Changes to a minibinder against a bacterial YaeF/Yiix family amidase

The target is a bacterial permuted papain-like amidase of the YaeF/Yiix C92 family.

Target sequence: MKYDEARSQIKTGDLLAWSSGSWRSWHDIQVNLVRIFTRSEFSHVGIALVGAGRVFVLEAVGSGVRLFPLSRALPFWWIRRRAELGAEAVDFAFDRLGDGYSRLQAIRAFFGTLTSGEDDRWQCAEYVLGILQADGEVLTNVATPTGVVQAAARDWGPLHFVEGER

Starting binder sequence: MSKEIKEIMEKVKKEVKDMIKNGKLKSHAEAQKNIKKLLYQYLKKFGIDPSKVKVPELIILLIDKIFDENDDFFDLFR

Structure prediction before any mutation:
């Protein structure tokens, strides 16, 4: 699916994910979809936010929690959520803008983490799960990018691969 | 949007743009932390209760406007 087609359909609260692997064609995507459900190698997740005529990603990255234009993060995987985020979940997300790793550790109080390391992938998943919990949804207790994607694929709907024009 | 909110938005935008120009910001997250901080400071200064405005919508608009007036804002920290 091309980004120009996807951007009109993405809603605030949809799951966005980035693979650690390189994906070059629909054939590679179909093969890797099988591997996603059996081996699963997602490195990063975020939540879509639609505003000001743009689609952004709400995400925790190495430099902190940020809002970033989704058009600059191509290609990505997208899972539609059944409902848009309510105001409380949006407030939760924006209250944490600019927070670094030490501030994000408070979110871990709601989730057991499977890793004890300083892996940025775990913090991005914890932020996503925290936003969803603020919206009344406990998607999974597995705070990894792959765990989030697997749970959303099970409970919400299929993965869509979104790429740039030409 | 009220006249006072428009004035607050312009003040926040100007200060953040000055911080960008002077090399005081190291990341998008840091820029957005300052947008949020300054917005709350000016709301308080103008006697406006933050719970009475849609703060996330104002933050999105500030990020968008700073991006439009500085074509490389989202590329500044790459």
């Amino acid at each position: 699916m091309k980004y120009d087609e996807a951007r009109s359909q993405i809603k605030t609260g949809d799951l966005l994910a980035w693979s650690s692997g390189s994906w070059r064609s629909w054939h590679d995507i179909q093969v890797n979809l099988v591997r996603i459900f059996t081996r699963s190698e997602f490195s990063h997740v975020g939540i879509a936010l639609v505003g000001a005529g743009r689609v952004f990603v709400l995400e925790a990255v190495g430099s902190g929690v940020r809002l970033f234009p989704l058009s600059r993060a191509l290609p990505f995987w997208w899972i539609r959520r059944r409902a848009e985020l309510g105001a409380e979940a949006v407030d939760f997300a924006f209250d944490r803008l600019g927070d670094g790793y030490s501030r994000l550790q408070a979110i871990r109080a709601f989730f057991g983490t499977l890793t004890s390391g300083e892996d940025d992938r775990w913090q991005c998943a914890e932020y996503v799960l925290g936003i969803l919990q603020a919206d009344g949804e406990v998607l999974t207790n597995v705070a990894t990018p792959t765990g989030v994607v697997q749970a959303a694929a099970r409970d919400w709907g299929p993965l869509h691969f979104v790429e740039g024009e030409r | 949007m009220s006249k006072e909110i428009k004035e607050i938005m312009e003040k926040v935008k100007k200060e953040v743009k000055d911080m960008i120009k002077n090399g005081k910001l190291k990341s998008h997250a840091e820029a957005q932390k300052n947008i949020k901080k300054l917005l709350y400071q000016y709301l308080k200064k103008f006697g406006i209760d933050p719970s009475k405005v849609k703060v996330p919508e104002l933050i999105i608009l500030l990020i968008d406007k700073i991006f439009d007036e500085n074509d490389d804002f989202f590329d500044l920290f790459r």

All structures and binding effects here are model predictions, and experiments might show something different.

Design 1. The binder receives I60V and D71S. I60, in its third helix, rests against target L49, G51 and F94, while D71 only grazes target R72. The pair is predicted to be advantageous and becomes the running best. V60 keeps the old contacts and adds target F56, S71 has no stable partner, and binder F74 loses its contacts. The shorter branched side chain may sit better on this hydrophobic patch, though neither change is tested alone.

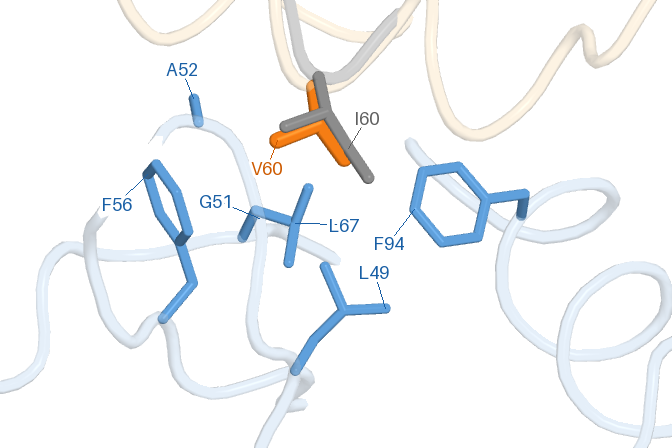
I60V beside target L49, G51, F56 and F94, with the old side chain gray, the new one orange and target residues blue. Each close-up shows one of several predicted models, with close polar atoms joined by dashes; a bond that most other predictions lack is treated as absent in the text.

Design 2. The changes are K54N, D68V and D75N. Binder K54 has no stable partner, while D68 and D75 form salt bridges with target R54 and R72, respectively. This design outperforms the running best in silico and replaces it, so all five changes so far carry forward. V68 lies against target R54, F56 and P69, N75 only brushes R72, and N54 stays free. Binder D64 adds close contact with target R54, binder F74 regains target F68 and P69, and binder F67 leaves P69. Nonpolar contact at position 68 may be worth more than the exposed salt bridges given up.

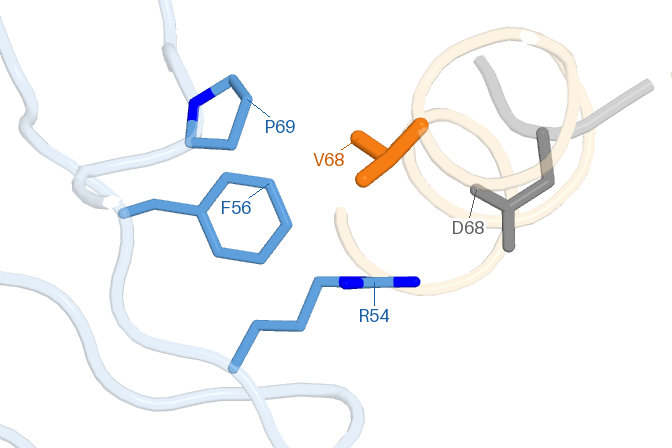
D68V with target R54, F56 and P69.

Design 3. This design combines A29L, Q32R and P56L. Binder A29 touches target G64, Q32 lies along target R66 and L67 and hydrogen bonds to the L67 backbone, and P56 meets target V90 and F94. The set is predicted to be severely damaging. No reliable bound arrangement emerges, so contacts cannot explain the result. All three replacements are larger, and crowding is one possibility.

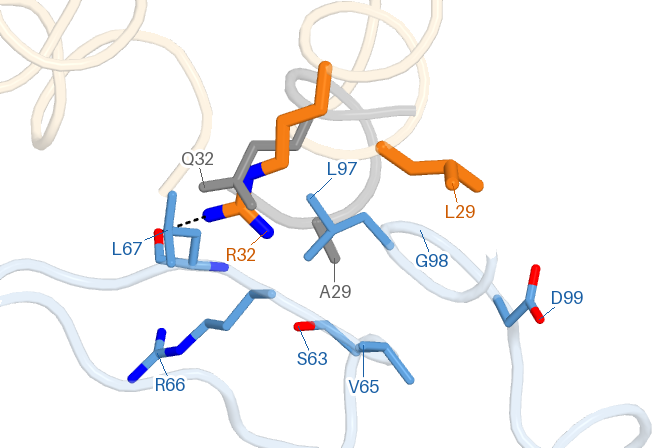
A29L and Q32R near target S63, R66, L67 and L97.

Design 4. P56N, I59Q and E69K alter the binder's third helix. P56 contacts target V90 and F94, I59 also contacts F94, and E69 skims target R54. The changes are predicted to be tolerated, with no clear gain, and are not kept. N56 hydrogen bonds to target D91, both N56 and Q59 touch F94, and K69 remains marginal. This edge of the site appears to accept neutral polar side chains that still cover the aromatic ring.

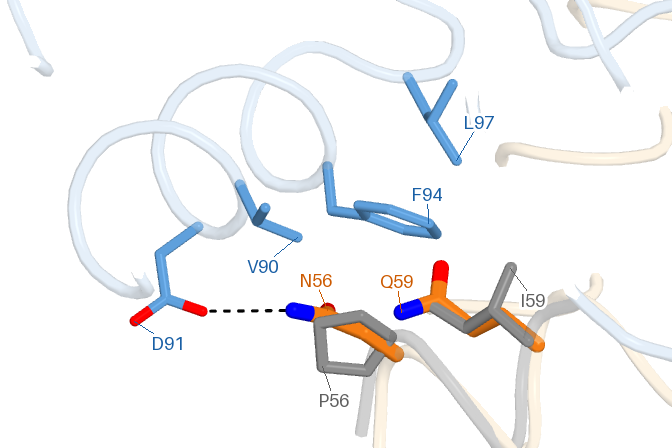
P56N and I59Q with target V90, D91 and F94.

Design 5. Next come Q32S, P56K and D64Y. Binder Q32 spans target R66 and L67, P56 sits against target V90 and F94, and D64 touches target A52 and forms a salt bridge with target R54. In silico, the design underperforms by a wide margin. S32 keeps the backbone hydrogen bond but trades its other contacts for target L97. K56 gains a salt bridge with target D91, whereas Y64 cannot supply the one with R54, and binder V68 slips off target R54 and F56. The losses around R54 and R66 plausibly outweigh the new charge pair.

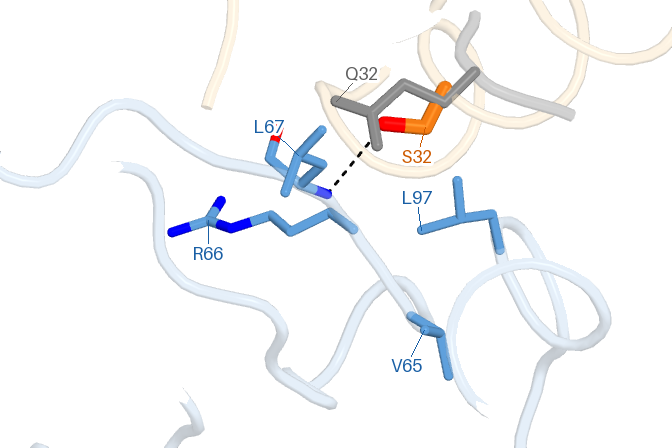
Q32S with target R66, L67 and L97.

Design 6. S27T, V60A and F74W are made together. Binder S27 grazes target S63, V60 covers target G51, F56 and F94, and F74 lies against target F68, P69 and R72. The combination is predicted to be damaging. T27 meets S63 more fully and W74 keeps the same partners, but A60 reaches only G51. Other contacts shift, with binder E57 gaining target G51 and A52 and binder H28 leaving target F68. Alanine is probably too small for the hydrophobic patch, although the bulkier tryptophan may contribute.

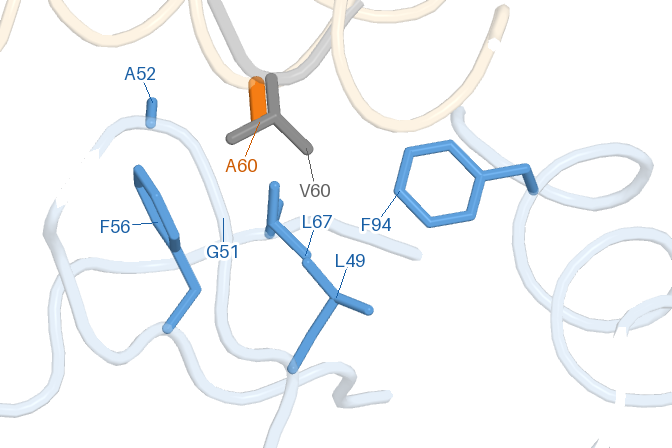
V60A with target G51, F56 and F94.

Design 7. The binder takes I59V, V60H and R78V. I59 touches target F94, V60 touches target G51, F56 and F94, and the backbone of R78 hydrogen bonds to target R66. The result underperforms the running best heavily in silico. V59 and V78 preserve their interactions, but H60 contacts target G51 and A52 and leaves both phenylalanines. Binder H28 and D64 also lose target F68 and A52, respectively. A polar ring in the nonpolar patch is the likeliest cause.

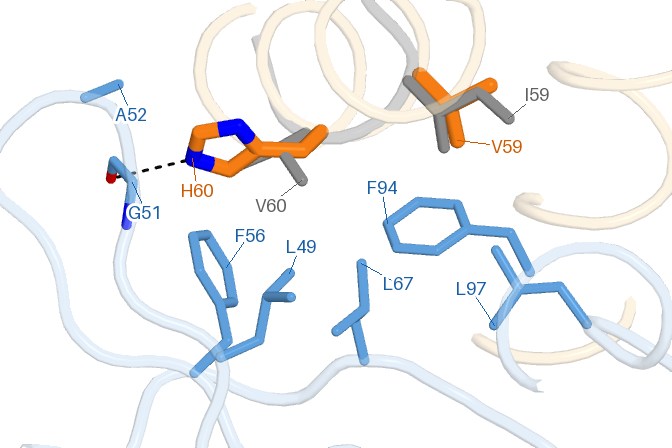
V60H and I59V with target G51, A52, F56 and F94.

Design 8. Q32I, D64L and F74M place aliphatic side chains at three sites. Binder Q32 hydrogen bonds to the target L67 backbone, D64 pairs with target R54, and F74 contacts target F68, P69 and R72. Together they are predicted to be strongly damaging. I32 and L64 stay against the target but lose the hydrogen bond and the salt bridge, M74 misses R72, and binder V68 leaves target F56. Nonpolar contact seems a poor substitute for these polar interactions.

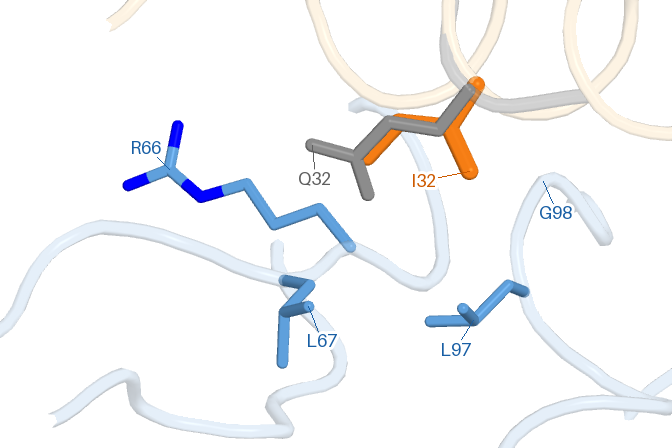
Q32I with target R66, L67 and L97.

Design 9. P56M replaces the binder proline beside target V90 and F94, and F74Q replaces the ring against target F68, P69 and R72. This pair underperforms in silico. M56 retains its neighbours and adds target D91. Q74 touches R72 and hydrogen bonds to it through the binder backbone, but leaves F68 and P69, while binder R78 loses its bond to target R66. Uncovering the nonpolar F68 and P69 surface may account for the decline.

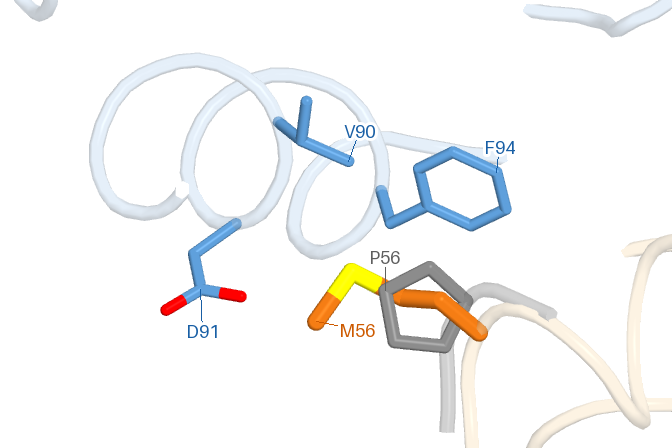
P56M with target V90, D91 and F94.

Design 10. The changes are K33M, at a binder residue touching target G98, and F74Y, at the one covering target F68, P69 and R72. The prediction is that they are damaging. Both new side chains keep the same partners, and binder V68 loses target P69. The contacts offer little explanation, and either the lost charge or the added hydroxyl could matter.

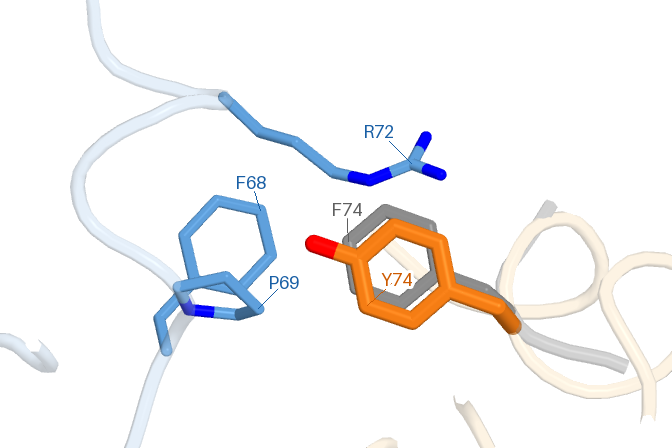
F74Y with target F68, P69 and R72.

Design 11. This design carries E30Q and R78N. Binder E30 has no lasting target contact, and R78 reaches target R66 through its backbone. Both changes together are predicted to be tolerated, leaving the running best in place. Q30 remains free and N78 makes the same hydrogen bond, as expected when an interaction does not depend on the side chain.

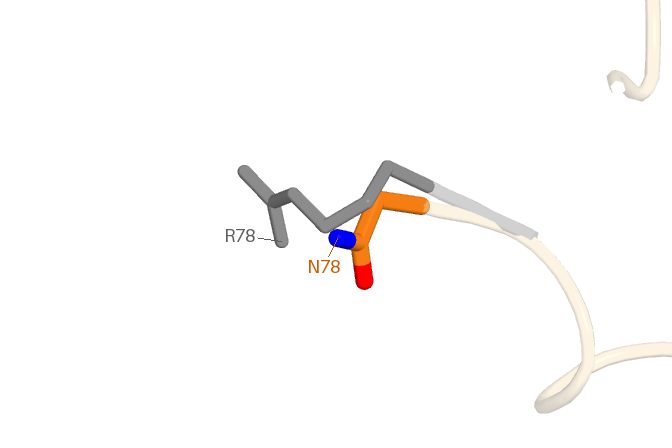
R78N, with no target residue near enough to be drawn.

Design 12. I59M and F74M introduce methionine where the binder meets target F94 and target F68, P69 and R72, respectively. The design performs about as well as the running best in silico and is not adopted. Both methionines retain these contacts, and binder N75 gains a hydrogen bond to target R72. A flexible nonpolar chain can apparently stand in for the ring at position 74, which points to Q32I or D64L as the larger problem in design 8.

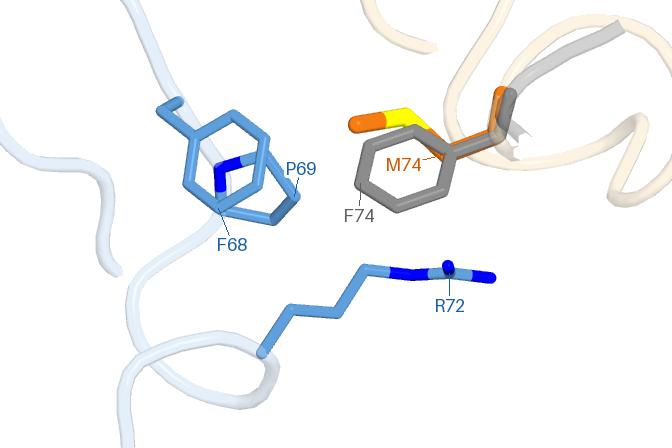
F74M with target F68, P69 and R72.

Design 13. A29E, K36E and P56K each alter charge. Binder A29 touches target G64, K36 hydrogen bonds to the backbone of target F94, D95 and L97, and P56 contacts target V90 and F94. A large damaging effect is predicted. E29 gains a hydrogen bond to target S63 and K56 a salt bridge with target D91, but E36 has no stable contact. Lysine can donate hydrogen bonds to the carbonyls at the end of a target helix, whereas glutamate cannot, so K36E is a likely contributor. K56 is also suspect, having appeared in design 5.

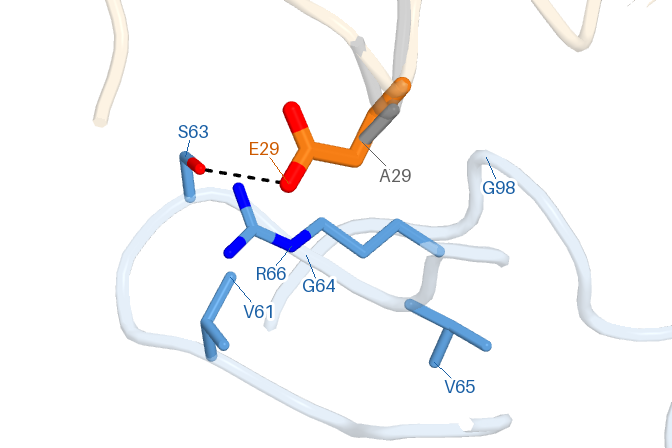
A29E with target S63, G64 and R66.

Design 14. V60Y, L61I and F74Y are combined. Binder V60 sits against target G51, F56 and F94, L61 against target A52, and F74 against target F68, P69 and R72. In silico, this design underperforms the running best. Y60 reaches target L49, G51, A52 and F94 but misses F56, which binder V68 also loses. I61 only skims A52, and Y74 keeps its partners. Tyrosine may be too large for position 60, although F74Y is shared with design 10 and could also be responsible.

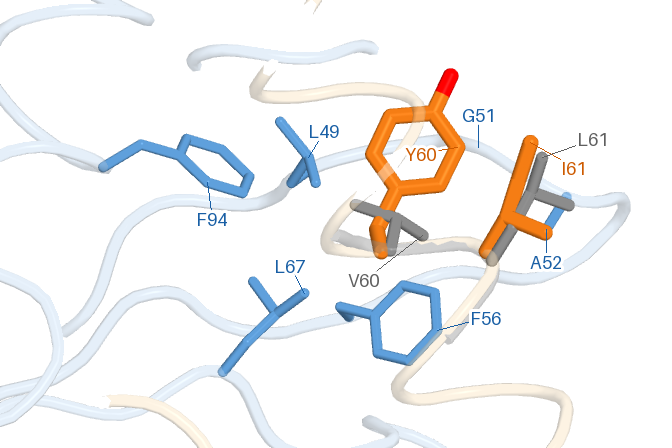
V60Y and L61I with target L49, G51, A52, F56 and F94.

Design 15. The binder receives Q32V, L61I and N75G. Q32 contacts target R66 and L67 and bonds to the L67 backbone, L61 touches target A52, and N75 grazes target R72. These changes are predicted to be highly damaging. V32 meets only target L97, I61 hardly reaches A52, and G75 has no stable partner. Binder F77 moves onto target F68 and P69, while binder H28 leaves F68 and binder R78 loses its hydrogen bond. Losing the reach and amide of glutamine probably matters, and glycine may loosen the last helix.

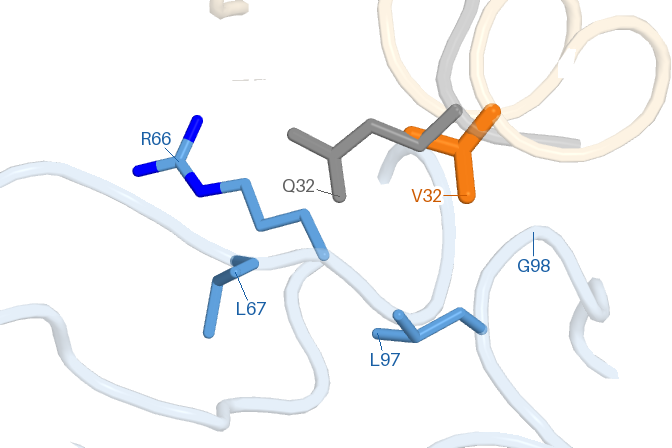
Q32V with target R66, L67 and L97.

Design 16. A29Q and V68F enlarge binder residues that touch target G64 and target R54, F56 and P69, respectively. The pair underperforms in silico. Q29 adds target S63 and R66, with a hydrogen bond to S63, and F68 of the binder keeps the valine's partners. Binder D64 loses close contact with target R54 but retains the salt bridge. The added bulk may disturb the fit, though the contacts do not show which change is responsible.

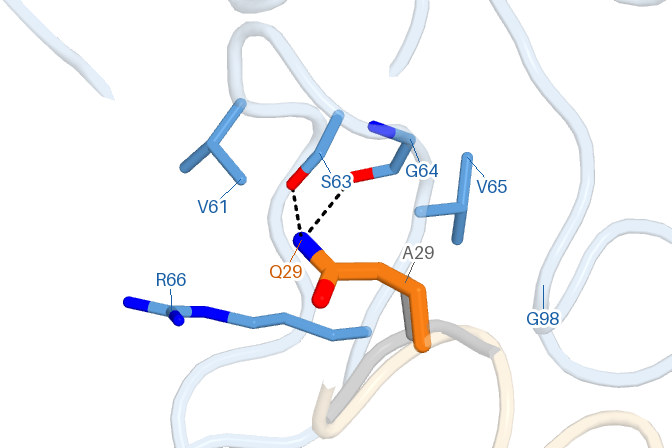
A29Q with target S63, G64 and R66.

The best design overall is design 2, carrying K54N, I60V, D68V, D71S and D75N. It greatly outperforms the starting binder in silico, and its interface is predicted with confidence.

Final binder sequence: MSKEIKEIMEKVKKEVKDMIKNGKLKSHAEAQKNIKKLLYQYLKKFGIDPSKVNVPELIVLLIDKIFVENSDFFNLFR

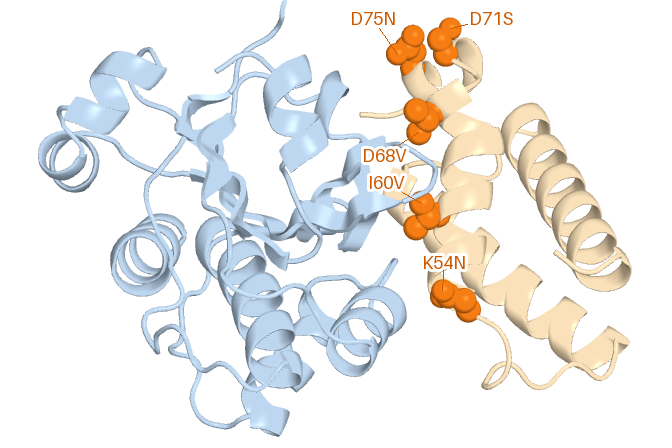
The final complex, with the target pale blue, the binder pale orange and side chains that differ from the start as orange spheres.

The predictions favor compact nonpolar side chains on the target's hydrophobic patches: valine at binder position 60 against target G51, F56 and F94, and valine at 68 against target R54, F56 and P69. At binder position 74, phenylalanine or methionine covers target F68 and P69. The favored polar anchors are binder Q32 at the target L67 backbone, binder K36 at the backbone of target F94, D95 and L97, and binder D64 opposite target R54. Binder positions 56 and 59 accept asparagine and glutamine beside target F94, and positions 30, 69 and 78 appear permissive.

Because every design combines changes, the cautions are inferences. The predictions disfavor replacing those polar anchors, enlarging binder A29, placing alanine or a ring at 60, using lysine at 56, and putting glutamine, tyrosine or tryptophan at 74. New hydrogen bonds or salt bridges at the rim do not appear to compensate for losing the main contacts.